Minibinder swaps against a probable bacterial molybdenum cofactor guanylyltransferase

The site on this enzyme posed a mixed chemical problem: isoleucines and tryptophans lay among charged side chains and loop backbone, so a binder had to cover greasy surface without stranding polar groups. All structures and binding effects described here were computed, not measured.

Target: MRVSLQSLSRANNPSPQPSPLQEGERRNSCCKLTAVLLAGGESRRMGRDKATIIIRGKPLWEHQLEKLRTLEPEQLFVSARIDPSWRPGDVHFVADTAPSRGPLSGLAASIGRTTTSHLLALAVDMPWMSKTYLEFLCAQIESGCGVVPKIGDRAEPLAAIYPREANGDFRNVLTGADFSLQPLVRRLVDTEKLREISVTEEEQKLFWNVNELSDLTAL

Starting 89-residue binder: MSNIQRAFQEQYRGYSEEQARRPIREVVEELKEDNNLDLSDSEIDEITSALYNYFTSDEDNTGPLERFDFGGLSVDDVIIAIAIYLLSD

Modelled complex:
Amino acid sequence: MRVSLQSLSRANNPSPQPSPLQEGERRNSCCKLTAVLLAGGESRRMGRDKATIIIRGKPLWEHQLEKLRTLEPEQLFVSARIDPSWRPGDVHFVADTAPSRGPLSGLAASIGRTTTSHLLALAVDMPWMSKTYLEFLCAQIESGCGVVPKIGDRAEPLAAIYPREANGDFRNVLTGADFSLQPLVRRLVDTEKLREISVTEEEQKLFWNVNELSDLTAL
Amino acid sequence: MSNIQRAFQEQYRGYSEEQARRPIREVVEELKEDNNLDLSDSEIDEITSALYNYFTSDEDNTGPLERFDFGGLSVDDVIIAIAIYLLSD
């Protein structure tokens, strides 16, 4: 049985009183989406690019991009240090800001190029993430405010939606000495640019990645 | 113990070794086909055994897998791919 946030929402949420126009208005509202696949990584020479491993007939990067395409974003980016040879022609390449500061650099470069109200980010090495959960996150955004999942005390910044208004905050961190994403996310929450979404115990596996609990910005 | 080792042990709790090895072998064969790996049936049996021992262990011991040729994929990439096959819905 597939763990679906849609199923959980139906079981646990009180029924709202929707108007016939509410769904159409949300799809056509002032909240527009850009999506980025964060494909920043080290290995490209030694057969260490895990994004290219074939799983059930498709490379991992393709599985992840398909999840993003289901969200129908206005723009679709791939962020990496070097333009990946596998990047589809309709997906824009966003180079990391030099010098690269891990995932922070990719997020900062991507939000700086975002022309929509929001940027949704997904790490390539988070393969258990589902399109259904990403759709759930998209339903939670508001003008000037994104969403970030939280497991216990830790935010999940590499599977989150940021408002365009966070661009200055990302740029400010790049000029400082601490490039950790957790303090940045905390500040965005404290200034109401992000809202935290609690991750249920059953949902936690959606956020597993190849680095196993490691903080990608803790260099 | 990693999240994937813990998840494997929870999902296959109560299985005999033979019962738990069967799905691992099927996924190794699928990985071989998907990635055009040059592995004999004997090597597949050995890899299956090494993966079973890895997933049922508390330690991150990849040594027994290091002698196989995974066609440019690292042992870590193989373990992660196997976990995706086994532990995804």

Each round was compared with the best design so far, called the reference. Swapped residues are always the binder's, and the residues they touch are the target's.

Round 1 paired L73A with Y85F. Loop residue L73 had rested on I53, while Y85, in helix 4, lay against I55 and R56 and hydrogen-bonded to R56. Predicted binding fell sharply. A73 hardly reached I53, F85 kept its packing but lost the side-chain bond to R56's backbone, and the binder shifted. Either missing contact could have been responsible.

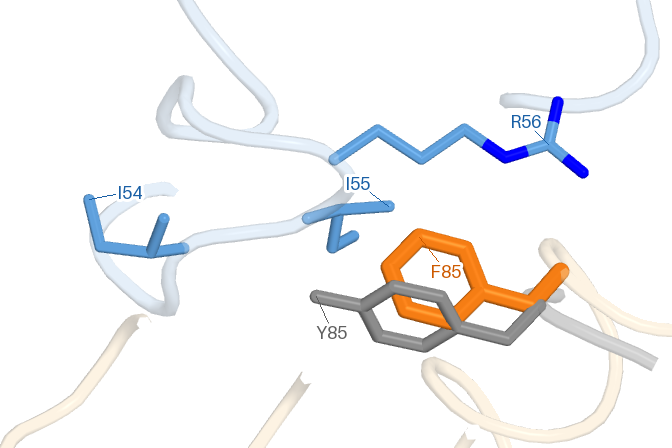
Y85F beside target I54, I55 and R56, with the old side chain gray, the new one orange and target residues blue. Each close-up shows one of several predicted models, with close polar atoms joined by dashes; the text counts only contacts that most of the models share.

Round 2 tried Y85D and L87G, replacing that same tyrosine and a loop leucine whose backbone bonded to K205. The pair was likely a major setback. No reliable bound arrangement emerged, so new contacts could not be read. Trading two large side chains for a small acid and a flexible glycine plausibly removed too much support.

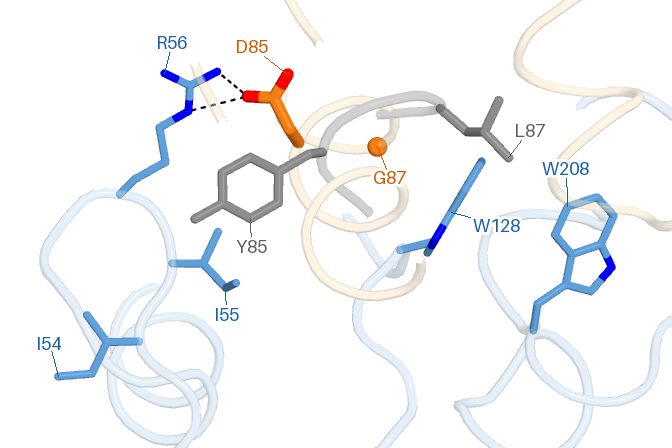
Y85D and L87G with target I55, R56, W128 and W208.

Round 3 combined D77L and S88D. D77, in helix 4, had touched I53, and loop residue S88 had grazed W128. The variant was expected to keep roughly the reference's affinity and was not adopted. L77 added contact with K50, D88 stayed peripheral, and binder E30 lost its salt bridge to R56. Small gains and losses may have cancelled.

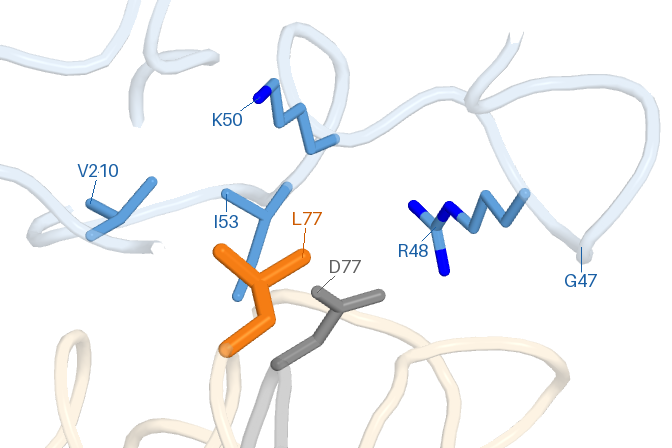
D77L with target R48, K50, I53 and V210.

Round 4 brought L31Y and D34N to helix 2. L31 had only brushed I54; D34 had lain against I54 and R56, bonding to the backbone of R56 and G57. The modelled effect was to weaken binding greatly. No trustworthy placement was found, leaving the cause open, though the bulkier tyrosine may have been hard to accommodate.

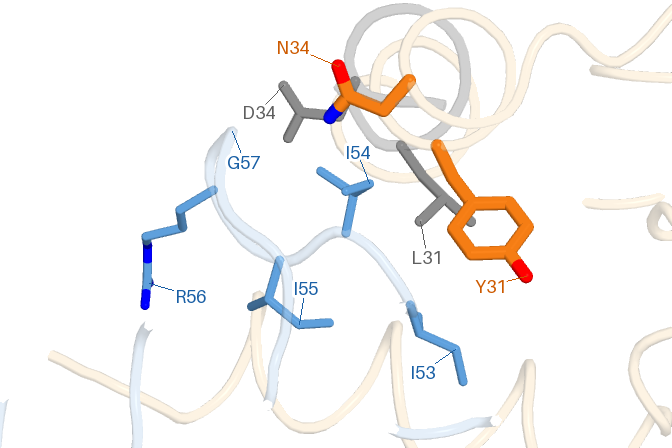
L31Y and D34N with target I53, I54, R56 and G57.

Round 5 made N35V and D89I. N35, in helix 2, had touched I54 and bonded to its backbone, while terminal D89 had no stable partner. Computed binding dropped steeply. I89 reached K205, but V35 nearly left I54, and the binder moved, losing contacts with I53 and W128. Valine cannot supply asparagine's side-chain hydrogen bond, which may have helped position the helix.

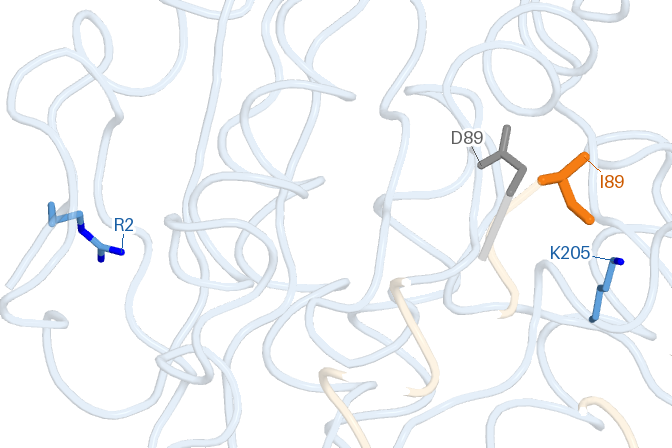
D89I with target R2 and K205.

Round 6 joined E30K with Y85N, replacing the salt-bridging glutamate of helix 2 and the tyrosine lying on I55 and R56. This was a predicted setback. K30 found no lasting partner, and N85 only skimmed its neighbours. A positive charge near R56 and the missing ring were both plausible costs.

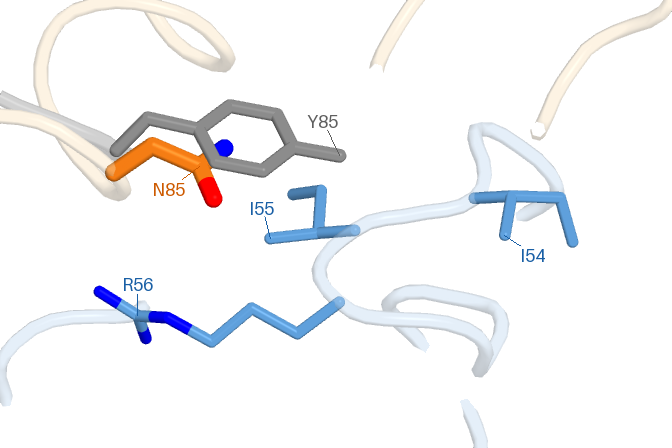
Y85N with target I54, I55 and R56.

Round 7 tested N3Q and I84V. N3, in helix 1, had leaned on W208, and I84, in helix 4, sat against I55, P127 and W128. The variant was predicted to lose affinity. Both replacements kept their partners, although the bridge from binder E30 to R56 disappeared. The smaller valine perhaps filled its hydrophobic niche less well.

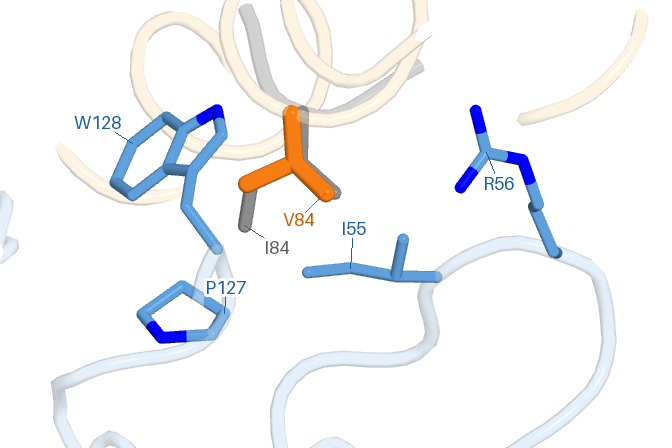
I84V with target I55, P127 and W128.

Round 8 introduced D34S and Y85W, at two positions that had both hydrogen-bonded to R56. In the model, they weakened binding severely. S34 retained only I54. W85 still covered I55 and R56 but lacked tyrosine's bond to the target backbone, suggesting that a larger ring was no substitute, though the serine clouded that reading.

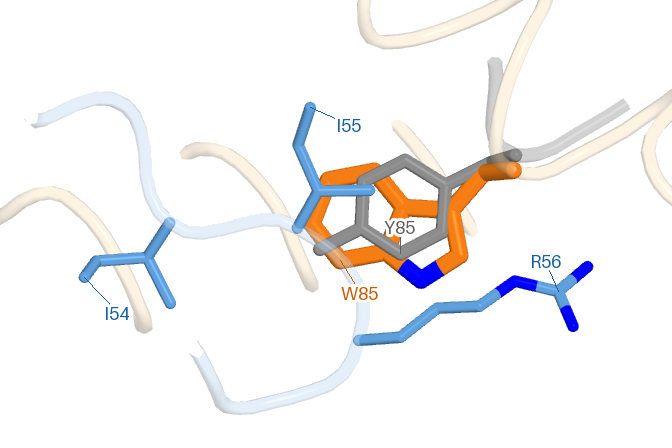
Y85W with target I54, I55 and R56.

Round 9 combined L73Y and D77L, both at residues that had touched I53. Predicted binding went up, and this became the reference. The binder shifted, with Y73 lying across R48, T52 and I53 and hydrogen-bonding to R48, T52 and the backbone of T52 and I53. L77 touched K50, I53 and V210. Since D77L had appeared in a neutral pair, tyrosine's combination of ring and hydroxyl seemed the likelier source of the gain. The bridge from binder E30 to R56 was lost, so it appeared dispensable.

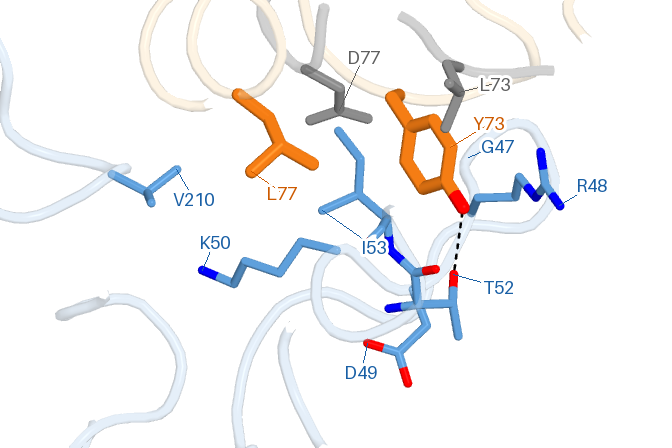
L73Y and D77L with target R48, K50, T52, I53 and V210.

Round 10 paired Y54K with Y73F. Binder Y54, in helix 3, had scarcely met L213, whereas Y73 held its polar network around T52. The pair was likely a step back. K54 merely brushed L216 and T217, and F73 kept the packing but none of the hydrogen bonds. That pointed to the hydroxyl, without isolating it.

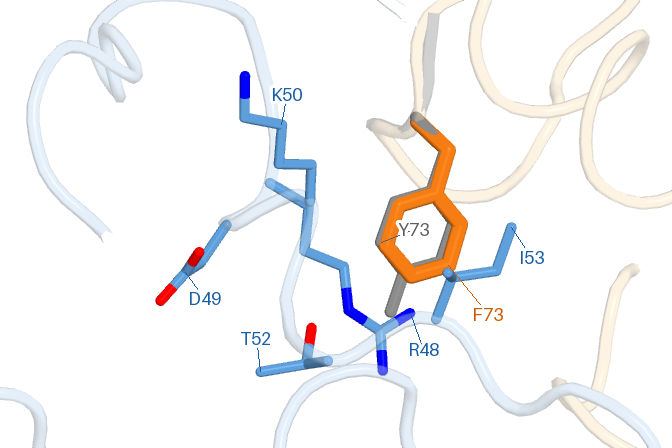
Y73F with target R48, T52 and I53.

Round 11 tried D76P and S88D. D76, early in helix 4, had touched L213, and S88 had no consistent contact. The variant was expected to gain affinity, and both swaps were carried forward. P76 still met L213, while D88 lightly touched R56 and W128. These contacts explained little; proline may have steadied the start of the helix or suited leucine better than a charge did.

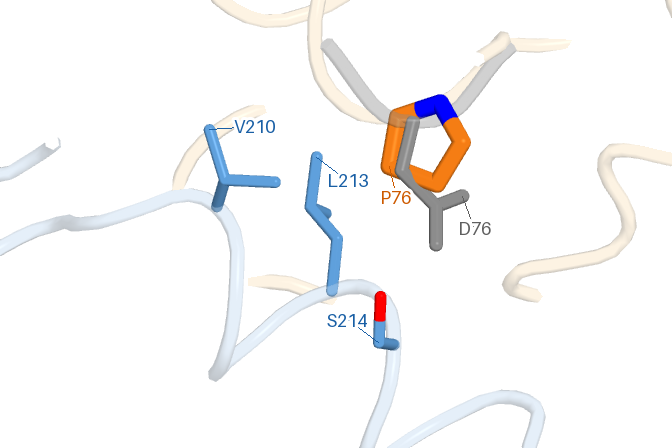
D76P with target V210, L213 and S214.

Round 12 made D34L and I80T. D34 by then touched only I54, while I80, in helix 4, met W128, V210 and L213. The computed effect was stronger binding, giving a new reference. L34 covered I54 and G57, and T80 kept W128 and V210 but let go of L213. With the aspartate's earlier hydrogen bonds already gone, leucine probably suited that surface better, although the credit could not be divided.

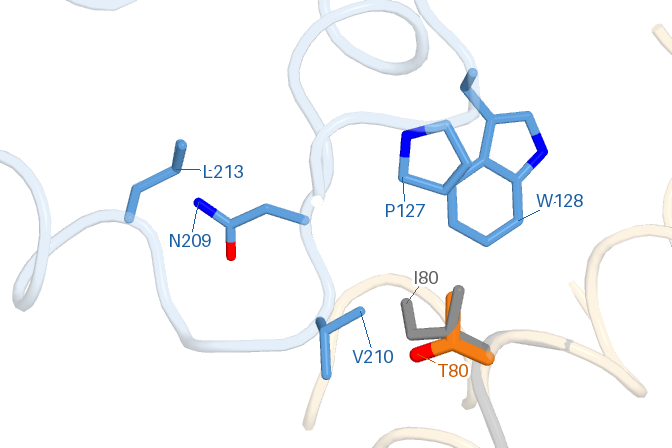
I80T with target W128, V210 and L213.

Round 13 applied L87E and D88N to the tail. L87 had grazed K205 and W208, and D88's backbone now bonded to K205. Modelled binding went down. E87 gained a salt bridge to K205 and a hydrogen bond to W128, but N88 disengaged, the binder shifted, and its I4 left W208. The new polar contacts apparently did not repay those losses.

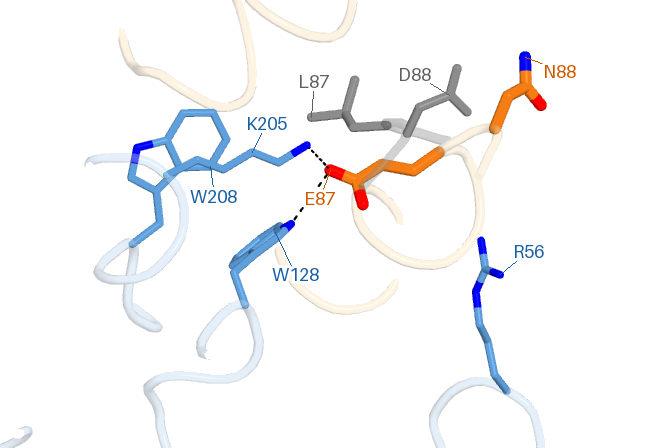
L87E and D88N with target R56, W128, K205 and W208.

Round 14 coupled L31Y with I84L. L31 had been just within reach of I54, and I84 nestled against I55, P127 and W128, its backbone bonded to R56. This was predicted to be a large setback. Y31 met I53 and L84 kept every partner, so the contacts gave no explanation. Crowding by tyrosine or leucine's different branching might have been at fault.

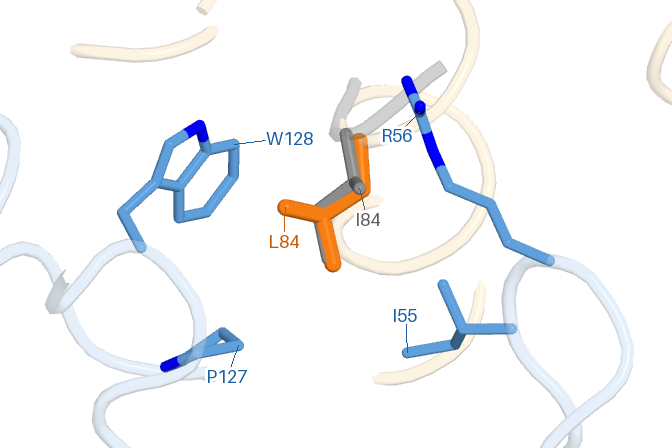
I84L with target I55, R56, P127 and W128.

Round 15 tested I4F and G72F. I4, in helix 1, had rested on W128 and W208, and loop residue G72 shared a backbone-to-backbone hydrogen bond with R48. The variant was expected to lose much affinity. F4 kept both tryptophans. F72 lay against R48 without the backbone bond, and binder Y73 lost its hold on R48 and its bond to T52's backbone. A ring in glycine's place probably disrupted this close approach.

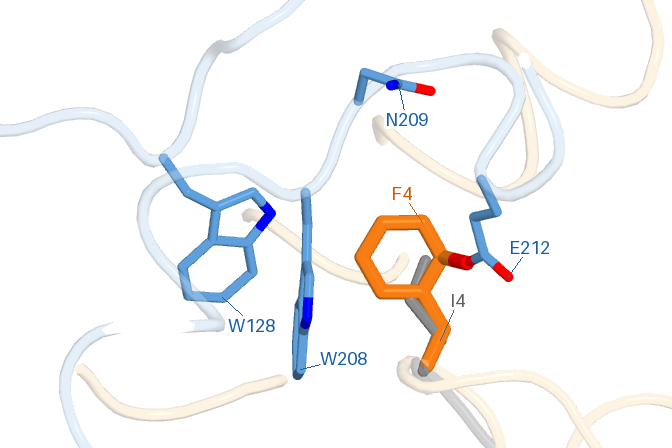
I4F with target W128, W208 and N209.

Round 16 combined A81S and L87A. A81, in helix 4, had sat against I55, and L87 lightly touched K205 and W208. The predicted effect was much weaker binding. S81 stayed on I55, A87 brushed R56 and W128, and binder D88 lost its bond to K205. A hydroxyl against isoleucine or a loosened tail could have accounted for it.

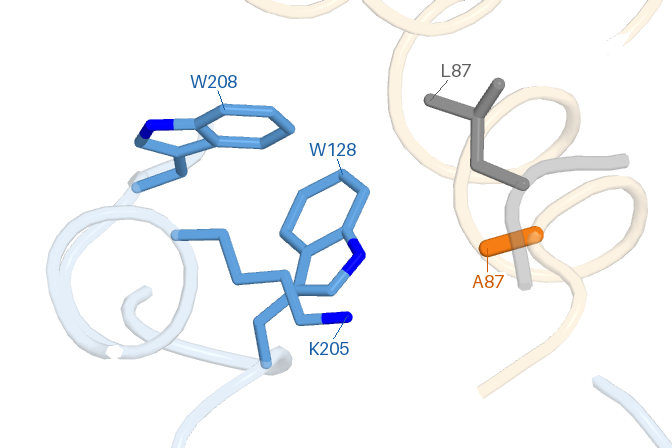
L87A with target W128, K205 and W208.

The best design was the round 12 reference, carrying D34L, L73Y, D76P, D77L, I80T and S88D. It was predicted to bind far better than the start, with a confidently modelled interface.

Final binder: MSNIQRAFQEQYRGYSEEQARRPIREVVEELKELNNLDLSDSEIDEITSALYNYFTSDEDNTGPLERFDFGGYSVPLVITAIAIYLLDD

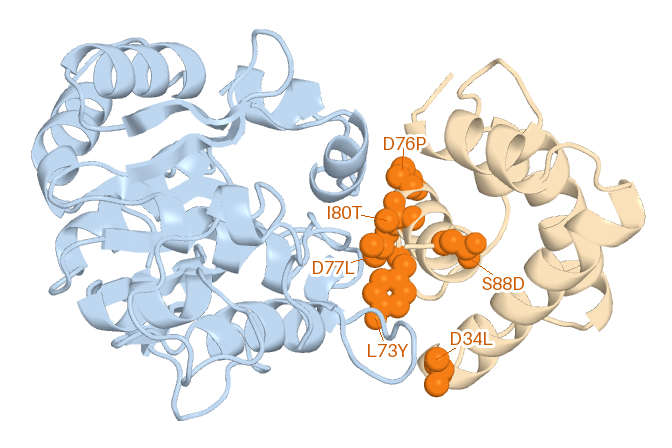
The whole final complex, with the target pale blue, the binder pale orange and side chains that differ from the start as orange spheres.

Overall, the predictions favored nonpolar packing combined with hydrogen bonds to the target's loop backbone. Against target R48, T52 and I53, they favored tyrosine at binder position 73, with glycine at 72. Along target I54 to G57, they favored leucine at 34, asparagine at 35 and tyrosine at 85. The hydrophobic surface of target I53, I55, P127, W128 and V210 suited binder L77, A81 and I84, with threonine accepted at 80, while binder N3, I4 and A7 covered target W208. Proline at 76 and aspartate at 88 belonged to the favored design for less clear reasons.

The predictions argued against bulky rings at binder positions 31 and 72, against replacing either tyrosine at 73 or 85, and against altering I84 or L87. Salt bridges at the rim appeared less valuable than preserving the central fit. Because every swap came with a partner, these preferences remained inferences, firmest where several rounds agreed.